User: The target is a bacterial short-chain alcohol dehydrogenase-like protein.

Target sequence: MRGVLVTGGSRGIGRAVATAFAAGGDRVAVQYAGRRADAERTMRELPGTGHTLIQADLGESGAAERVVAEAVAALGSVDVLVNNAAVAPTEETRHSIAQTSLDHWQQVWRRMVDVNLLGAADLCWATARHLVDRGADGAIVNVGSRGAFKGEPDFPAYGATKAALHALGQSLAVALAPHGITVTSVAPGFIATERQTAKLSGPEGERLRAESPFGRVGTPEEIAAVVHFLASPAAKWTSGTVVDLNGASHLRT

Starting minibinder: MTRAELRIRILEVLLKIKDKDAARDAAYEIAEADGVEDDDFYDDIEAMLSWSEEQKREKLEELMR

Co-folded model of the target and the binder:
Amino acid sequence: MRGVLVTGGSRGIGRAVATAFAAGGDRVAVQYAGRRADAERTMRELPGTGHTLIQADLGESGAAERVVAEAVAALGSVDVLVNNAAVAPTEETRHSIAQTSLDHWQQVWRRMVDVNLLGAADLCWATARHLVDRGADGAIVNVGSRGAFKGEPDFPAYGATKAALHALGQSLAVALAPHGITVTSVAPGFIATERQTAKLSGPEGERLRAESPFGRVGTPEEIAAVVHFLASPAAKWTSGTVVDLNGASHLRT
Amino acid sequence: MTRAELRIRILEVLLKIKDKDAARDAAYEIAEADGVEDDDFYDDIEAMLSWSEEQKREKLEELMR
């Protein structure tokens, strides 16, 4: 039985990840920023007991340290960290270089760096220190993006911060191996969430399904299954890897 | 309401209510009352909440043209 901290766990991939660990018998801390009703629904749906909910904006100074401390207090330990929280690529975060003002460009860049990279890095630090101070094995799994490799023409900050998160994971995999801590990443393609009806029911939905030769988009549960495996003792030799989870919509070597 | 009208209403609330948690709650209530189920729209509320006051006003003026 492990303590597991999942960031961005109110919906989508984060909810599915939290559910997978809870179904495996772990105690889960679910972090969320602002979607309280969704976060509470995640908590009600988690199998087992001993789970906790933590509100924080991971872009704020001191947030990561507080979140790990609260998770440790509630769960007894944090043995697994899943960095899934991010500022998403949406209409209001769109920053296409040929169309956006410099002010909007800079605002989105700084916000995405603060949450997607620096917040995750500080959580890695706090979790790693907690594990090292205990002399305990552990795992960190970063949820990156296909966009780190494929490119994000309308969301270059998103692609850049996810690439940086992958690279951070590789550096920490090397540094933390002597302490028995693995660090891996997944790089999902487009994943359908429970409440993504407008995008998936229109012409964009057809385009998204056509990206994969399977003729569909991926599910949060498909991502969560791999995240759960990567955090297991059986996966120790995967440390440092970035696993593509994009239904063959983007191939790399 | 249209998504543009919803954004106007939400920005007006984010500019009016100074407490961030109260402003967030009020913005979410507006979207939920209109039956918004699109996850991206709720992510957009969080994006708008993170903006400076000047950025919020600029967007509001843009939407009202």

All structures and binding effects here are computed, not measured.

The first trial is K59L, where the binder's Lys59 forms a salt bridge with the target's Glu92. Does it improve predicted binding?

Expert: No, predicted binding falls sharply, and the variant has no reliable docking position. Leucine cannot pair with a carboxylate, so the lost bridge is the likely cause.

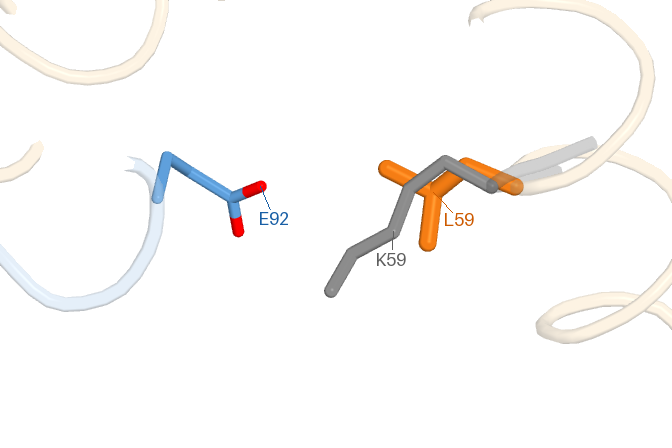
K59L beside the target's Glu92, with the old side chain gray, the new one orange and target residues blue. Only one of the repeated predictions is pictured each time, with dashes for its possible hydrogen bonds; the text counts only contacts that most of the models share.

User: The binder's Met48 rests against that same Glu92. Is M48Q predicted to bind more tightly than the working design?

Expert: No, far less tightly in the prediction, and its placement is uncertain. Glutamine is similar in length but polar, so this spot may need methionine's nonpolar surface.

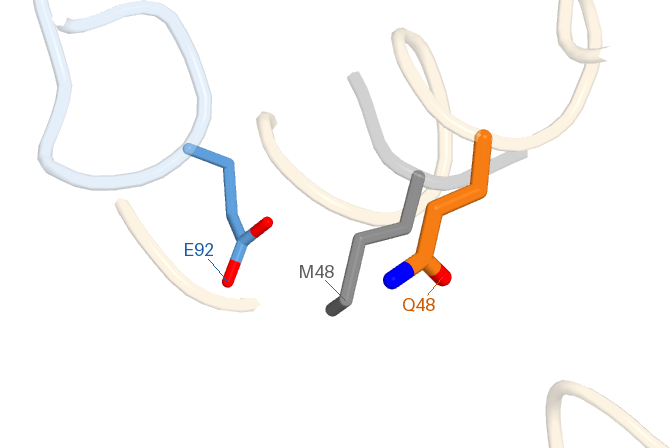
M48Q beside the target's Glu92.

User: The binder's Asp43 pairs with the target's Arg11 and lies against Ala88 and Thr90. Would D43N be expected to hurt its grip?

Expert: Yes, the modelled grip weakens, and no dependable binding arrangement emerges. Asparagine keeps the shape but drops the charge, which suggests the attraction to Arg11 matters.

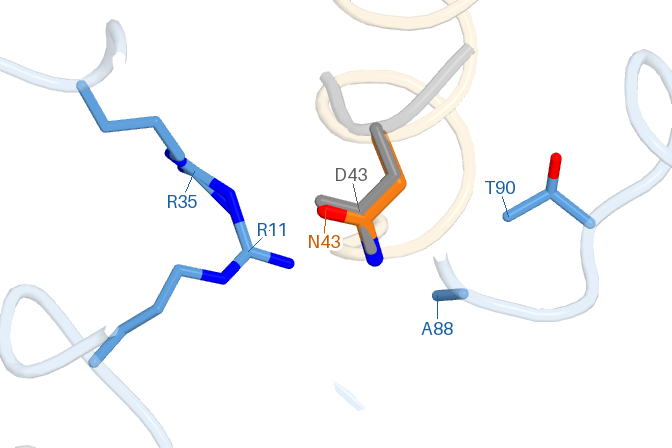
D43N with the target's Arg11, Arg35, Ala88 and Thr90.

User: Any predicted benefit from K59F, at the lysine that bridges to the target's Glu92?

Expert: None. It is a large predicted liability, leaving the docking unresolved. An aromatic ring, like leucine, presumably cannot stand in for the positive charge.

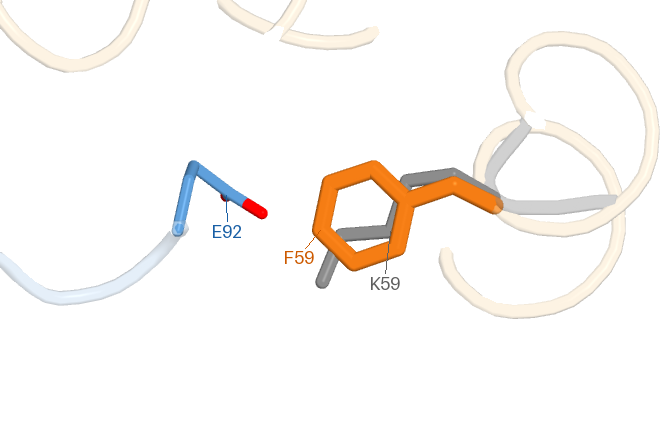
K59F laid onto the earlier design's pose, beside the target's Glu92.

User: The binder's Arg7, in helix 1, also forms a salt bridge with the target's Glu92. How does R7D look?

Expert: Very poor: predicted binding deteriorates greatly, with no trustworthy pose. Reversing the charge probably turns attraction to Glu92 into repulsion.

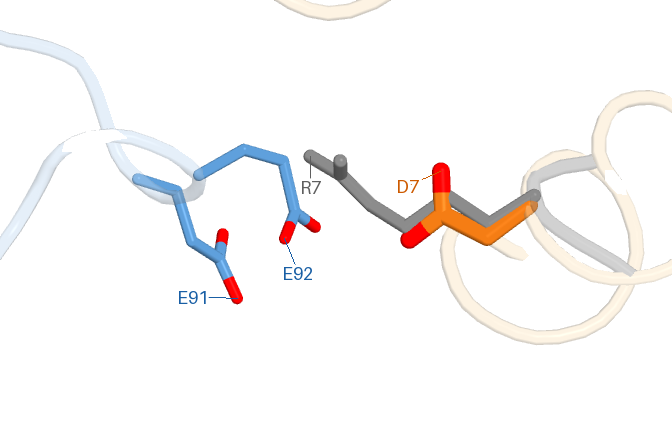
R7D laid onto the earlier design's pose, near the target's Glu91 and Glu92.

User: Next is D39N+M48I+K59Q. The binder's Asp39 pairs with the target's Arg11 and Arg35 and hydrogen-bonds to Thr193 and the Arg195 backbone, while Met48 and Lys59 meet Glu92. Is this variant predicted to bind more or less avidly?

Expert: Much less avidly, by prediction, and the complex is ill defined. Neutralizing two residues that make salt bridges is a plausible cause, but the three mutations cannot be separated.

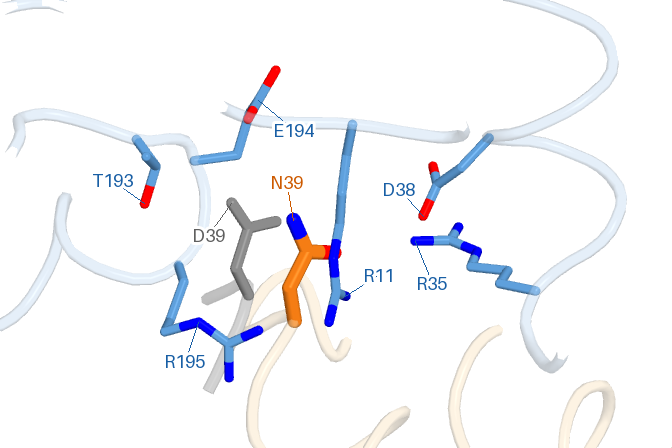
D39N among the target's Arg11, Arg35, Thr193 and Arg195.

User: Does R24F+D43E+D44P improve modelled binding? The binder's Arg24 lies on the target's Gly34, Asp43 pairs with Arg11, and Asp44 hydrogen-bonds to Thr90 and the Glu92 backbone.

Expert: No, computed binding is far worse, with no clear docking. Proline removes Asp44's hydrogen-bonding group and could distort helix 3, though the other mutations may contribute.

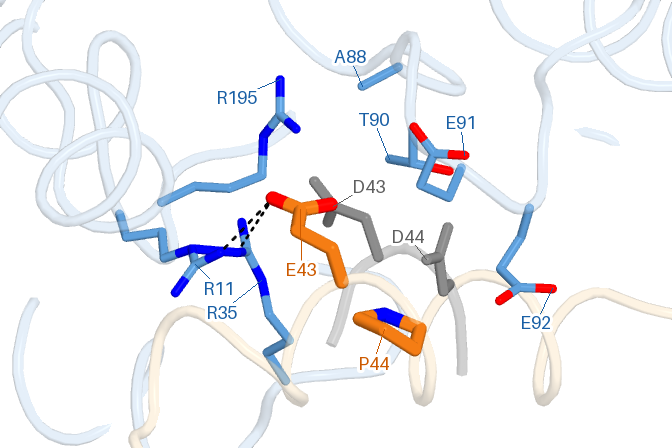
D43E and D44P near the target's Arg11, Thr90, Glu91 and Glu92.

User: The binder's Trp51, in a loop, leans on the target's Glu92 and Gln107 and hydrogen-bonds to the latter. Is W51F expected to bind more tightly?

Expert: Yes, it is predicted to bind more tightly, and it becomes the working design. Phe51 settles against the target's His104. Elsewhere, the binder's Asp39 gains a salt bridge with Arg195, Ala47 meets Glu92, and Gln55 hydrogen-bonds to the Asp103 backbone. The smaller, nonpolar ring may let the whole binder seat better.

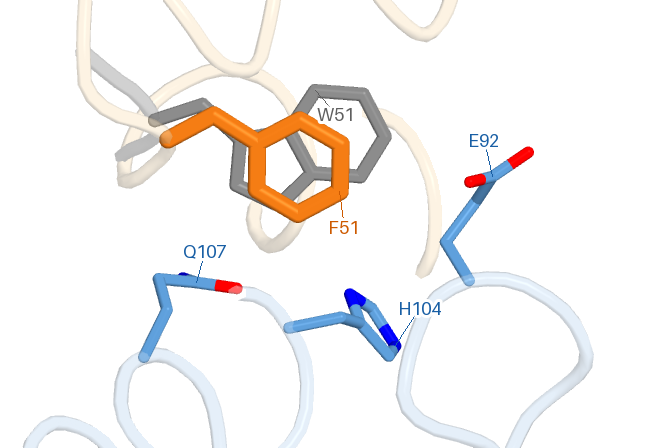
W51F with the target's Glu92, His104 and Gln107.

User: Besides that bond to the target's Asp103, the binder's Gln55 rests on Gln107. Would Q55A hurt the modelled grip?

Expert: No, the predicted grip improves, so Q55A is carried forward. Ala55 only grazes Asp103 and Gln107, but the backbone of the binder's Ser52 now hydrogen-bonds to Gln107. Glutamine may have fitted awkwardly here, costing more than its bond gave back.

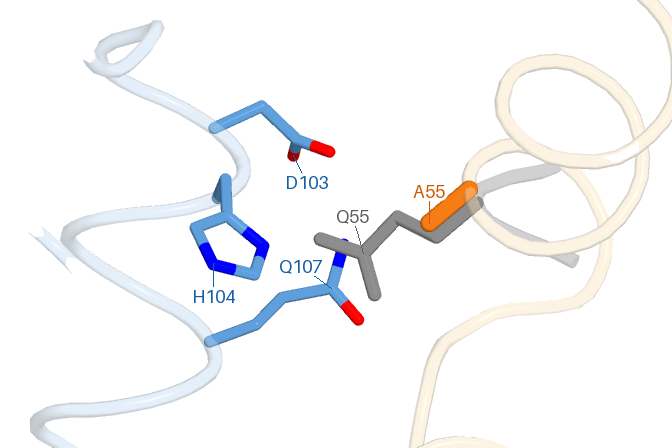
Q55A with the target's Asp103, His104 and Gln107.

User: Any computed benefit from D43E alone? The binder's Asp43 currently pairs with the target's Arg11 and touches Ala88.

Expert: None; it is a predicted liability. Glu43 keeps both contacts and adds Thr90, and the binder's Ala55 presses on Gln107, but its Asp40 loses a salt bridge with the target's Lys199. The extra length may shift the binder. Together with D43N, this suggests both charge and reach matter.

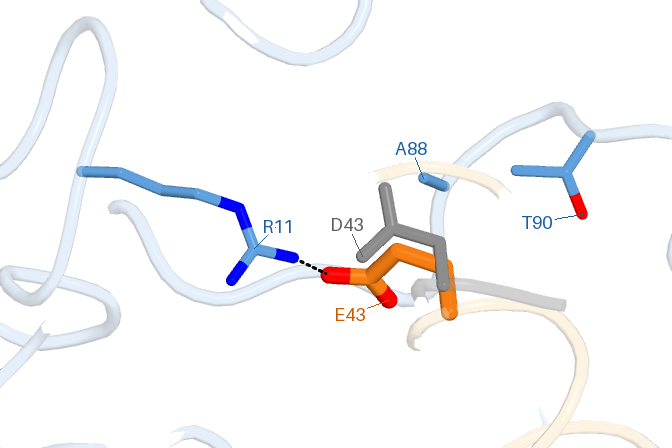
D43E with the target's Arg11, Ala88 and Thr90.

User: The binder's Tyr42 lies against the target's Arg35. How does Y42F look?

Expert: Unremarkable: predicted binding is about the same, so Tyr42 stays. Phenylalanine also lies against Arg35, suggesting the hydroxyl is dispensable. The binder's Asp44 loses its packing against Glu91 at little apparent cost.

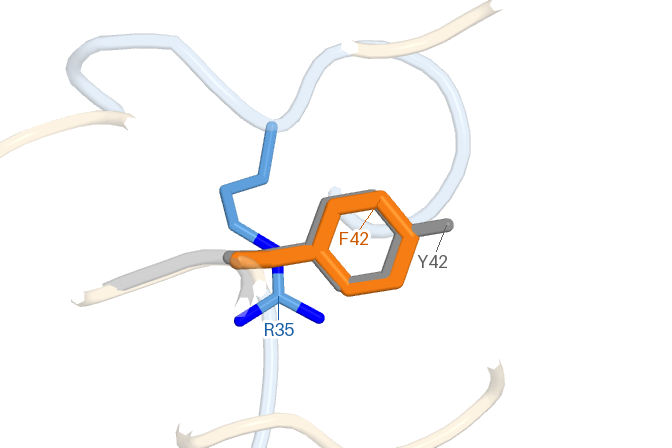
Y42F beside the target's Arg35.

User: Now D25K+Y42F+A55H. The binder's Asp25 has no lasting target contact, Tyr42 lies on Arg35, and Ala55 skims Asp103 and Gln107. Is it predicted to be more or less avid than the working design?

Expert: More avid in the prediction, and all three mutations are kept. His55 hydrogen-bonds to the target's Asp103 and His104 and nestles against both and Gln107. Phe42 stays on Arg35, and Lys25 makes no consistent contact. Since Y42F alone is neutral, His55 is the likeliest contributor, its compact polar ring perhaps fitting better than glutamine, but its effect is not isolated.

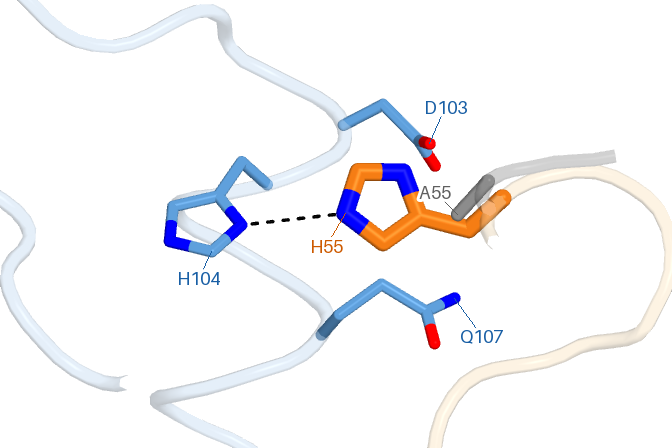
A55H with the target's Asp103, His104 and Gln107.

User: Does D39T+D43W+E58H improve computed binding? The binder's Asp39 now pairs with the target's Arg35 and Arg195, Asp43 pairs with Arg11 and Arg35, and Glu58 sits near the like-charged Asp103.

Expert: No, predicted binding drops steeply, and the binder cannot be placed reliably. Stripping two acids from the arginine cluster and adding a bulky ring probably outweighs any relief near Asp103, though individual effects are unknown.

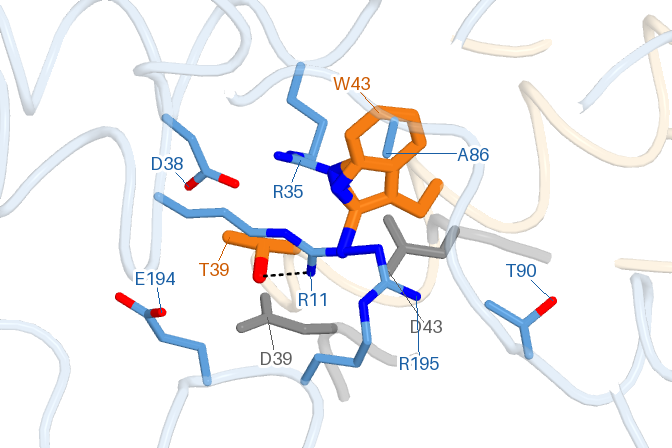
D39T and D43W among the target's Arg11, Arg35 and Arg195.

User: Is F42N+D44N+F51L predicted to bind more tightly? The binder's Phe42 rests on the target's Arg35, Asp44 hydrogen-bonds to Thr90 and the backbone of Glu91 and Glu92, and Phe51 contacts His104 and Gln107.

Expert: No, far less tightly as modelled, with no settled pose. Two aromatic rings and a carboxylate disappear together, and any of those losses could be responsible.

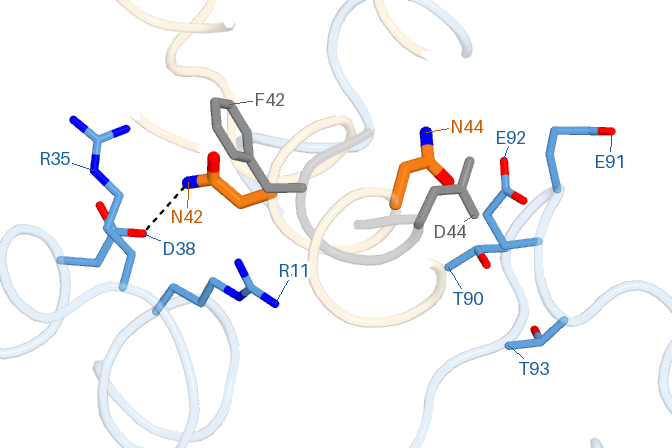
F42N and D44N near the target's Arg35, Thr90, Glu91 and Glu92.

User: The binder's Glu46 just brushes the target's Gly34. Would E46D hurt the predicted grip?

Expert: No, binding is expected to hold roughly steady, and the working design keeps Glu46. Asp46 has no persistent contact, and the binder's Asp43 slips off Ala88. Both contacts appear to be minor.

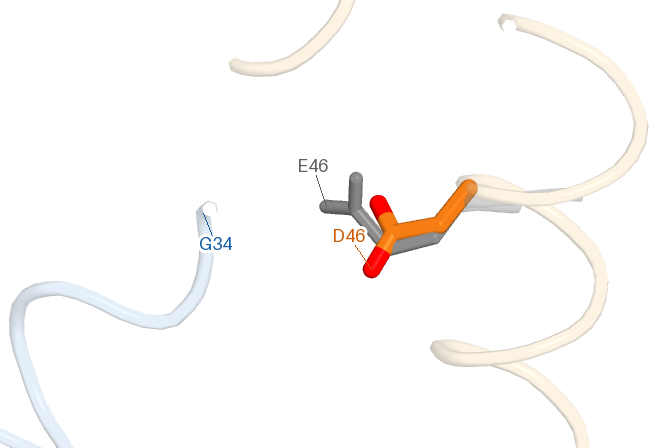
E46D near the target's Gly34.

User: Any expected benefit from D44E, at the aspartate bonded to the target's Thr90 and the backbone of Glu91 and Glu92?

Expert: None. The predicted loss is large, and the docking becomes uncertain. The charge is unchanged, so length is the likely problem: an extra methylene could carry the carboxylate past its hydrogen-bond partners.

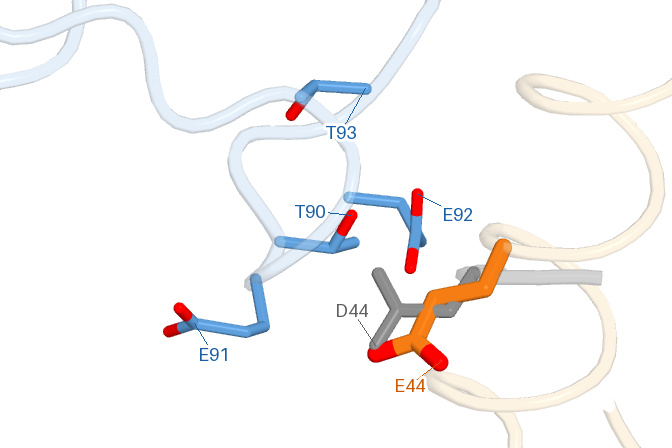
D44E with the target's Thr90, Glu91, Glu92 and Thr93.

User: How does F51Y look, with the binder's Phe51 sitting against the target's His104 and Gln107?

Expert: Poor; modelled binding deteriorates. Tyr51 keeps those contacts and hydrogen-bonds to the side chain and backbone of the target's Glu92. The binder's Ala47 also meets Glu92, but Asp44 loses its bond to the Glu91 backbone. The new bonds may come at the expense of Asp44's fit.

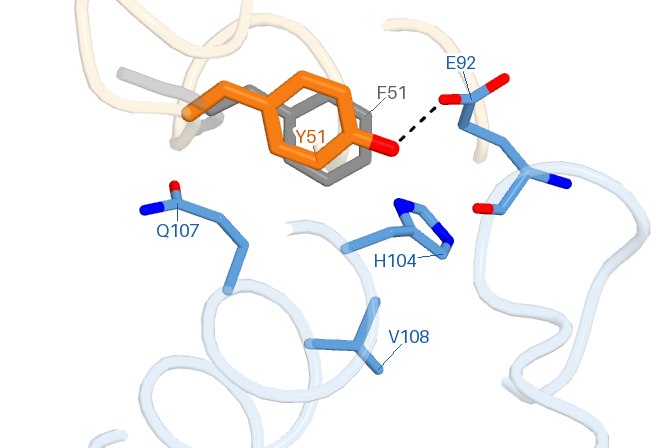
F51Y with the target's Glu92, His104, Gln107 and Val108.

User: And F51H, replacing that same ring against His104 and Gln107: is it expected to be more or less avid?

Expert: Much less avid, the prediction says. His51 leaves both to lean on and hydrogen-bond to the target's Glu92. The binder's Glu46 and Ala47 gain contacts, but Asp39 loses packing against Arg195, Asp43 against Ala88, and His55 against Asp103. Tryptophan, tyrosine and histidine all carry a polar group, contact Glu92 and trail phenylalanine, suggesting that a nonpolar ring facing His104 fits best.

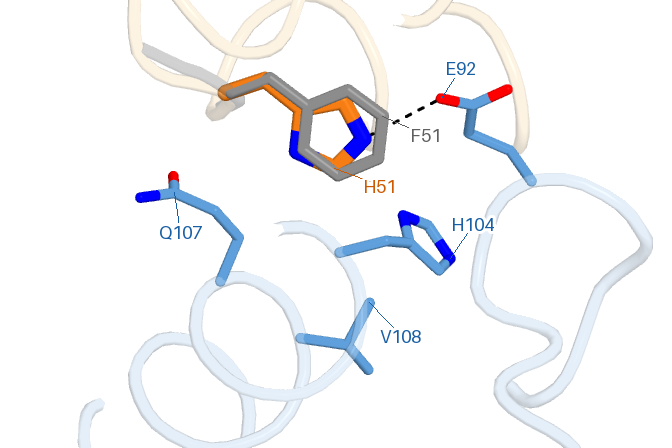
F51H with the target's Glu92, His104, Gln107 and Val108.

User: Which design is best overall?

Expert: The one carrying D25K+Y42F+W51F+Q55H. It is predicted to bind far better than the start, with a confidently modelled interface.

Final sequence: MTRAELRIRILEVLLKIKDKDAARKAAYEIAEADGVEDDDFFDDIEAMLSFSEEHKREKLEELMR

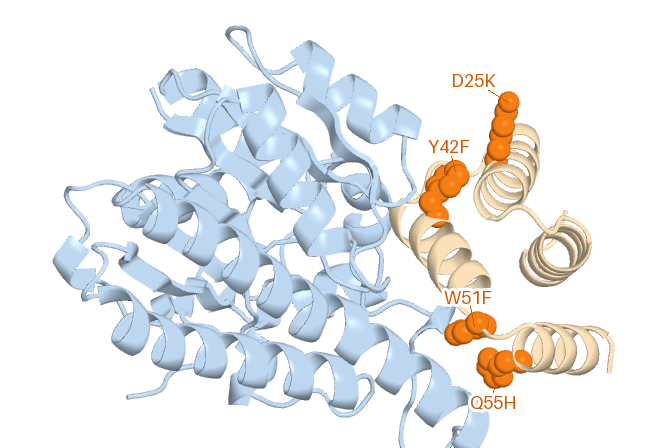
The final complex, with the target pale blue, the binder pale orange and side chains that differ from the start as orange spheres.

User: What does this target want from a binder?

Expert: The predictions favor short acids on binder helix 3. Asp39 and Asp43 face the target's cluster of Arg11, Arg35 and Arg195, while Asp44 hydrogen-bonds to the stretch from Thr90 to Glu92. Lengthening Asp43 or Asp44, or neutralizing Asp43, is disfavored; Asp39 is changed only in combinations, so its role is less certain.

Around the target's Glu92, they favor positive charges at binder positions 7 and 59, with methionine at 48. Avoid an acid at 7, a hydrophobic residue at 59 and glutamine at 48.

At the target's Asp103, His104 and Gln107, they favor phenylalanine at binder position 51 and, as part of a combination, histidine at 55, where even alanine outdoes glutamine. Position 42 accepts tyrosine or phenylalanine, and 46 either acid. Avoid rings with polar groups at 51: their added hydrogen bonds do not bring better predicted binding.